# Reading a binder interface on FlgN

An arginine marks one end of the site on the flagellar protein FlgN from Rhodospirillales, its long, charged side chain sharing a helix with exposed leucines and valines. The starting design, a 70-residue minibinder, laid its first helix beside this arginine and ran its second along a broad, mixed surface of FlgN helices. All structures and outcomes here came from computer prediction, so real binding may differ.

Target sequence: MDASKRISDLIIISKRLAELLIQENTALRDHRTGDVQALINEKDETSRVYESRIVGLSEHATDEDIAEVDEILMDQLRFLSKEIQALSEENAMRLQVAMEANRRVLHEVTEAVKANTPGPGTYSNSGVVSKGPSQAAPGNIPISLDKLL

Starting binder: MEEVRKIVREYQKEIEELVEIILKKAESGSLSPEELKELLELARFFRDNLFLAYYYIYQSERFIRIFFLE

The arginine, target R103, formed salt bridges with binder E10 and E14. Mutations always refer to the binder, and each variant was made from, and compared with, the best design so far.

## The first helix and the rim

The first variant combined I21->V, L23->M, S32->A and R47->H, and the predicted effect was neutral. The smaller valine still reached target V113 and K114, while binder positions 23 and 32 had no steady partner before or after. Histidine gave up the arginine's contact with target L149, and the pose shifted. The starting design was kept.

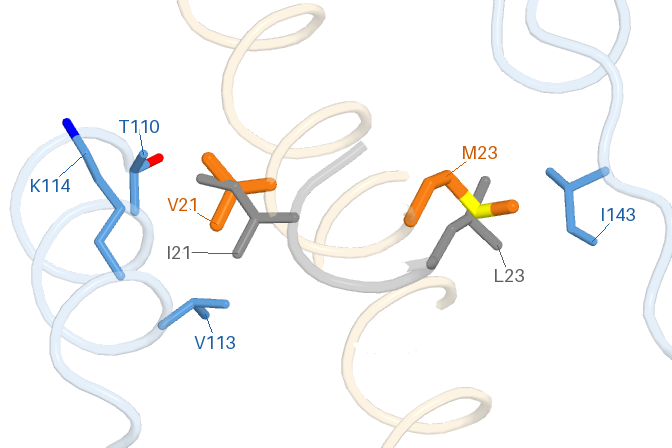
I21->V and L23->M near target V113 and K114, with old side chains gray, new ones orange and target residues blue. Dashes in these pictures mark polar contacts in a single prediction; the description keeps to bonds found in a majority of the models.

E14->I, E35->Y, L40->D and I66->H together had a strongly negative predicted effect. Binder E14 had paired with target R103, and I66 had rested on target Y50 and E51; the other two sites contributed little contact. No reliable pose emerged, so the damage could not be traced to one mutation.

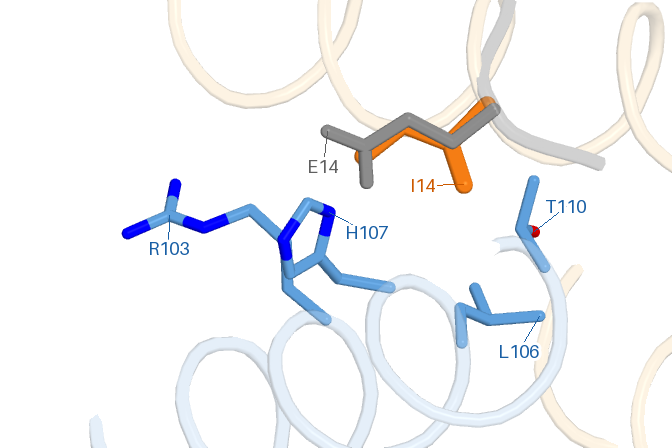
E14->I beside target R103, L106, H107 and T110.

With L40->F, the prediction was essentially unchanged. The leucine had only grazed target L148, and the larger ring found no lasting partner, which suggested that this position lay outside the main interface.

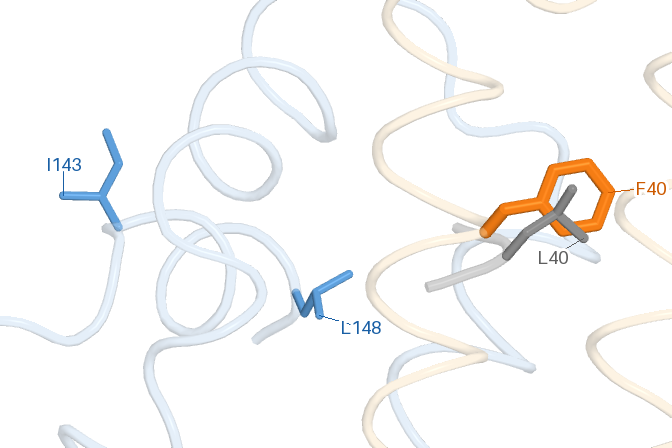
L40->F near target I143 and L148.

## The middle and end of the second helix

For N49->F, the predicted effect was positive. The asparagine had just brushed target T33 and N102, whereas phenylalanine packed against both and reached target A98 and M99. A large nonpolar ring probably filled space that the short amide had left open. The pose also adjusted, bringing binder F67 against target L17 and into a backbone hydrogen bond with target Q85. This became the best design so far.

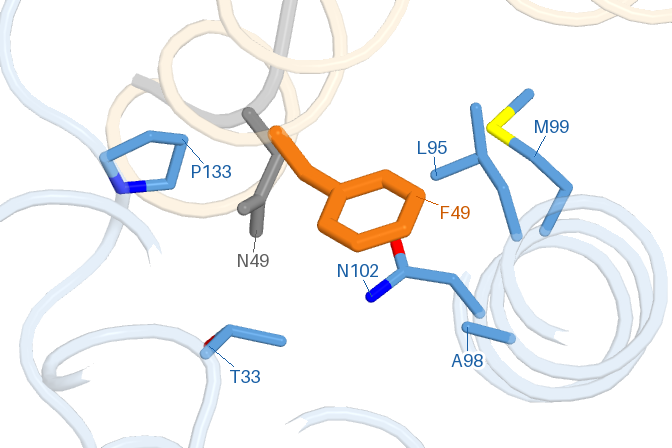
N49->F among target T33, L95, A98, M99 and N102.

F68->R made no appreciable difference to the prediction. The ring had lain on target Q85, and the arginine held no steady contact, so this packing near the binder's tip seemed dispensable.

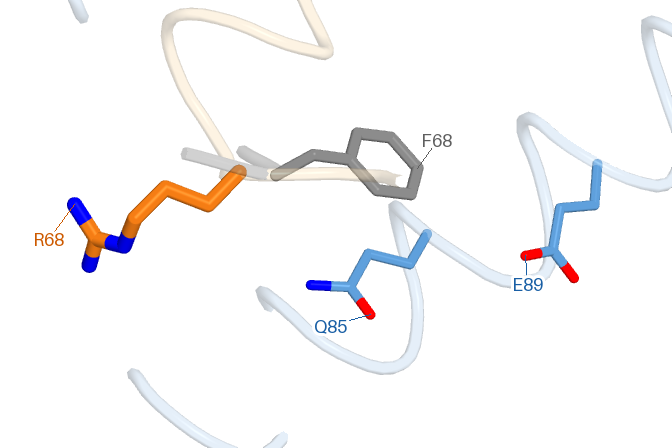
F68->R near target Q85 and E89.

The predicted effect of F63->W was negative. Phenylalanine had sat among target L21, K43, S47 and I84. Tryptophan kept I84 but otherwise moved to target L17 and Y50, and binder F67 lost its hold on target L17 and S81. The larger ring may have crowded its neighbor out of a shared patch.

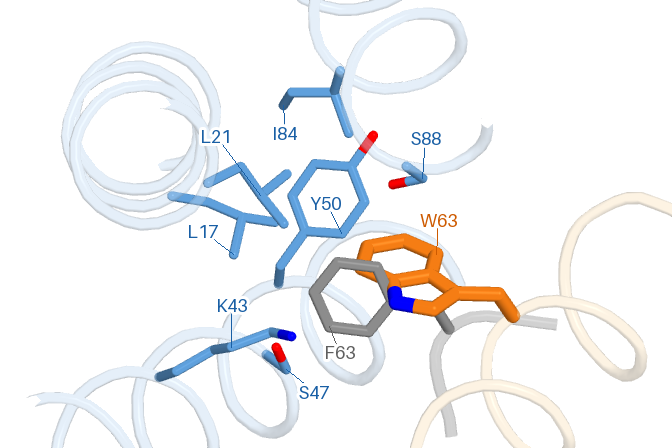
F63->W among target L17, L21, K43, S47, Y50 and I84.

Combining E38->S, L39->M, Y54->F and F67->E gave a negative predicted effect. Binder F67 had packed on target L17, Y50, S81 and I84, and L39 on target V113 and Y123; neither replacement kept a steady contact. Positions 38 and 54 had none either way. Putting a charge on a largely nonpolar patch was a plausible cause, though it was not tested alone.

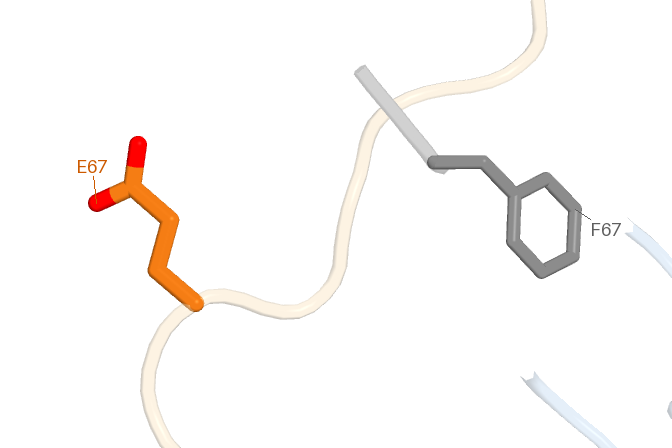
F67->E, with the old binder laid onto the new pose and no target residue close enough to draw.

Y55->N had a positive predicted effect. Both side chains packed on target I40, so the large ring was apparently unnecessary there. In the shifted pose, binder R47 gained a hydrogen bond to the backbone of target L149, while binder Y56 left target N91. These small changes did not clearly explain the gain. N55 was carried forward alongside F49.

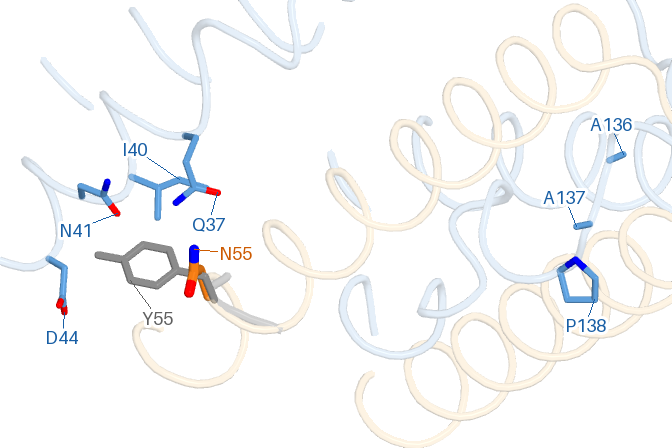
Y55->N near target Q37, I40, N41 and D44.

## Around target R103 and L106

E14->M left the prediction about where it was. Methionine gave up the salt bridge to target R103 but packed on that residue, L106 and H107. Its flexible nonpolar chain may have made up for the lost charge pairing. The glutamate stayed.

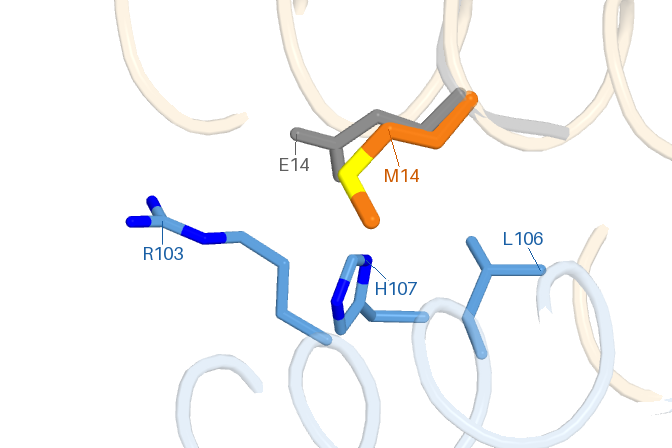
E14->M beside target R103, L106 and H107.

The next variant carried Y11->H, E35->Q, L42->P and F68->L, with a strongly negative predicted effect. Binder Y11 had covered target N102, R103 and L106, L42 had met target V109, F68 had lain along target Q85, S88 and E89, and E35 had skimmed target P118. The variant had no dependable pose. Proline disrupts a helix's backbone hydrogen bonds, making it a likely but unproven culprit.

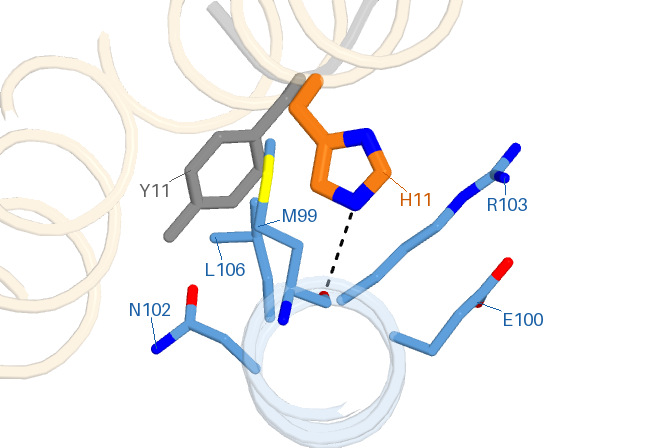
Y11->H near target M99, N102, R103 and L106.

For F46->Y alone, the predicted effect was strongly negative. Phenylalanine had packed on target V105 and L106; tyrosine kept L106 but traded V105 for N102. As the pose moved, binder L18 lost target L106 and V109, and binder E14 lost its salt bridge to target R103. The only added group was a hydroxyl, which suggested that this nonpolar spot had little room for a polar atom.

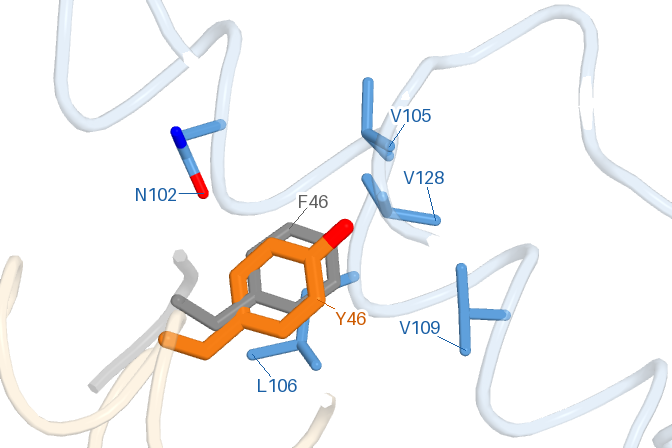
F46->Y among target N102, V105, L106 and V109.

## Along the second helix and its edges

A strongly negative predicted effect followed I21->Y, L40->W, F45->H and N55->L. Tyrosine at 21 kept target K114 but lost V113, and leucine at 55 moved from target I40 to the charged K43 and D44. Histidine at 45 settled on target T33, which the phenylalanine had only brushed, and position 40 stayed free. The binder also lost contacts with target L145 and L149. No single cause could be separated out.

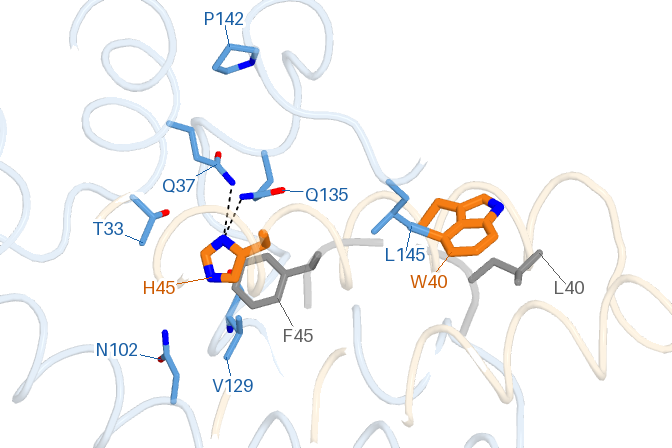
F45->H and L40->W, with target T33, Q37, N102, P142 and L145.

E38->K, F45->N, N55->S and R65->K produced a negative predicted effect. None of the new side chains held a steady contact. Serine lost the packing on target I40, and lysine at 65 did not reproduce the arginine's salt bridge with target E51. Binder R62 also lost its pairing with target D44. Weaker charge pairing may have contributed, but the mutations shared the result.

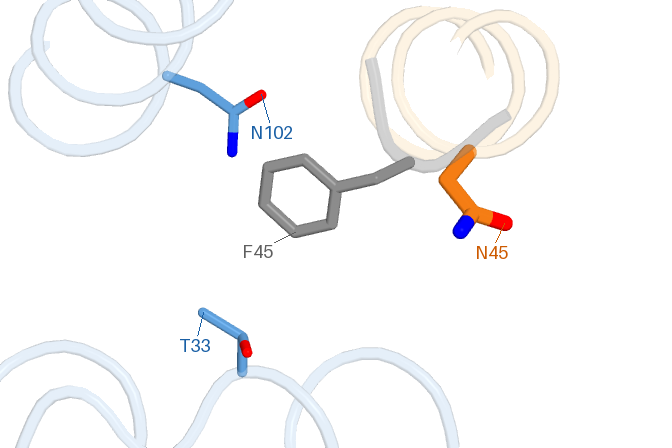
F45->N near target T33 and N102.

The predicted effect of L36->Q was negative. Leucine had packed on target I141, and the polar glutamine found no partner. Contacts with target L145, the backbone of L149 and the distant Q85 also loosened, so this peripheral nonpolar contact may have helped steady the pose.

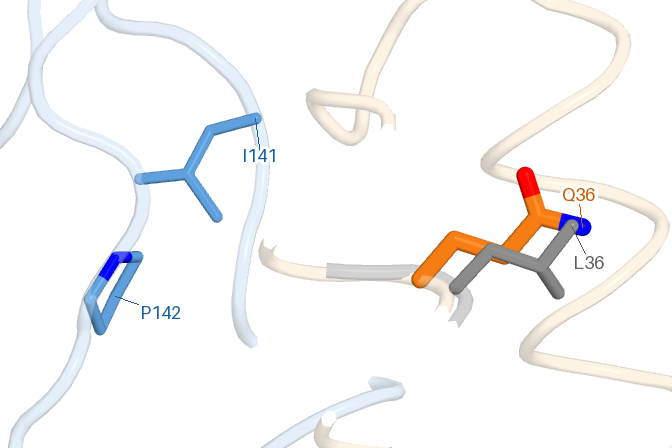
L36->Q near target I141 and P142.

F68->Y was neutral in the prediction. Tyrosine kept the packing on target Q85 and added a hydrogen bond to its backbone, but left target S88 and E89. As with arginine earlier, this position appeared tolerant, and phenylalanine was retained.

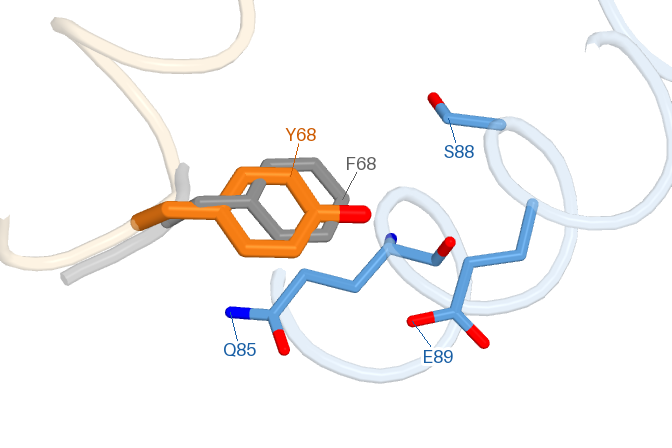
F68->Y beside target Q85, S88 and E89.

## The face around target I40 and its surroundings

Together, I7->V, E38->Q, N55->E and F63->Y had a negative predicted effect. Valine kept target M99, and position 38 remained free. Glutamate at 55 still touched target I40 but brought a like charge near target D44. Tyrosine at 63 exchanged target K43 and I84 for L17, L21 and S88, and binder F67 again lost target L17. Repulsion and crowding were both plausible, but neither was isolated.

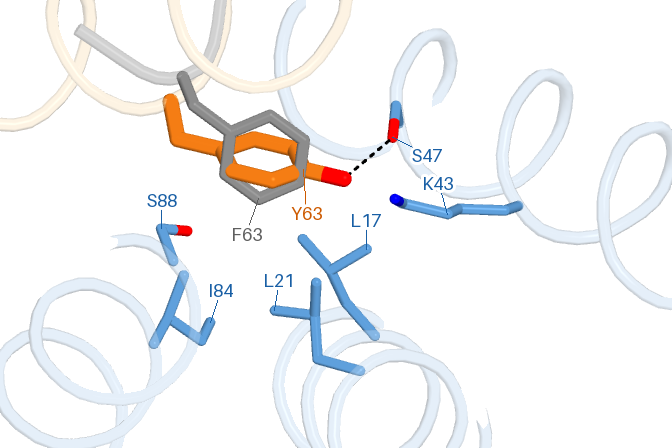
F63->Y among target L17, L21, K43, S47, I84 and S88.

E38->R gave a negative predicted effect. Neither side chain had a steady target partner, so direct contacts did not explain it. The pose shifted, and binder V19 and R47 lost target L145 and L149, respectively.

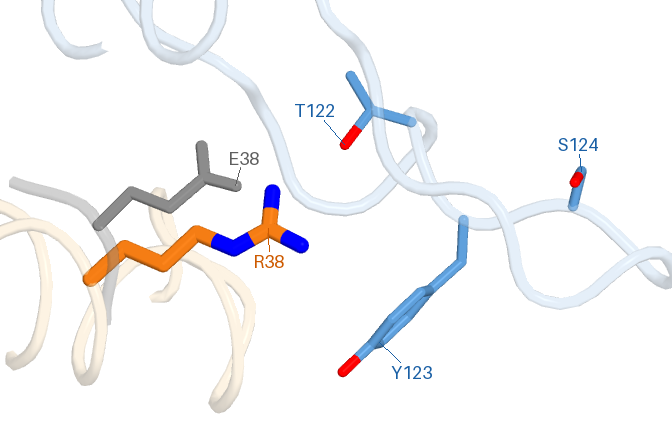
E38->R near target T122, Y123 and S124.

For Y11->F, E38->T, L52->Y and Q59->V, the predicted effect was strongly positive. Tyrosine at 52 kept the leucine's contacts with target V36 and I40, left Q37, reached L28 and L95, and hydrogen-bonded to E24. That suited a ring with a polar tip, able to cover nonpolar side chains while meeting a carboxylate.

Phenylalanine at 11 added target M99 to its earlier partners, and threonine at 38 picked up target L149. Valine at 59 gave up a hydrogen bond to the backbone of target I40 and packed on target I40, K43 and D44. Binder F49 also reached target L28, although binder V19 and R47 lost their contacts with the target's tail. The credit belonged to the four mutations as a group, and all were kept.

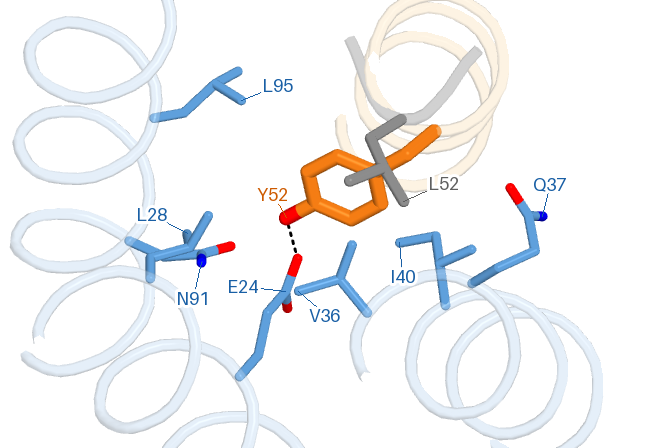
L52->Y among target E24, L28, V36, Q37, I40 and L95.

## What FlgN asked of a binder

That last variant was the best overall. It carried Y11->F, E38->T, N49->F, L52->Y, Y55->N and Q59->V, and its interface was predicted with confidence and rated far above the start.

Final binder: MEEVRKIVREFQKEIEELVEIILKKAESGSLSPEELKTLLELARFFRDFLFYAYNYIYVSERFIRIFFLE

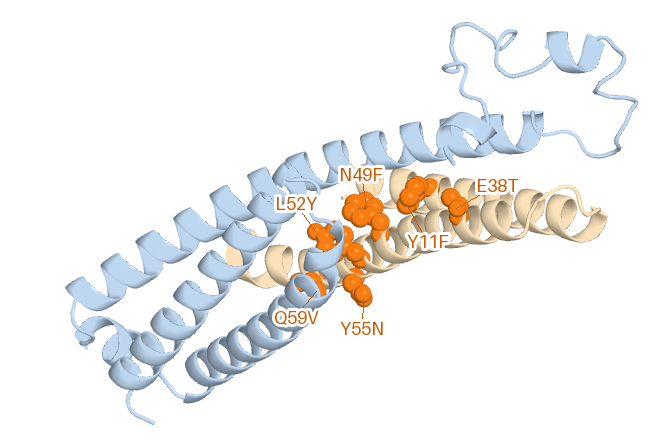
The final complex, with the target pale blue, the binder pale orange and side chains that differ from the start shown as orange spheres.

The predictions favored a chain of aromatic side chains along the binder's second helix: F46 on target V105 and L106, F49 beside target A98 and M99, and F63 and F67 around target L17 and I84. Single mutations supported phenylalanine at 46, 49 and 63, and asparagine over tyrosine at 55. Y52 reaching target E24, F11 over target M99 and L106, the compact V59 and T38 were favored only as a set.

Around that core, the best design kept nonpolar L18, I21 and L42 on the target stretch from L106 to V113. It matched charges too, with binder E10 and E14 facing target R103, and binder R62 and R65 facing target E51. Binder positions 14, 40 and 68 tolerated the single substitutions tried.

The predictions argued against a hydroxyl on the binder's ring at 46, a bulkier ring at 63, glutamine in place of L36 and arginine at 38. With less certainty, since they came in groups, they also disfavored proline at 42 and acidic side chains at 55 or 67.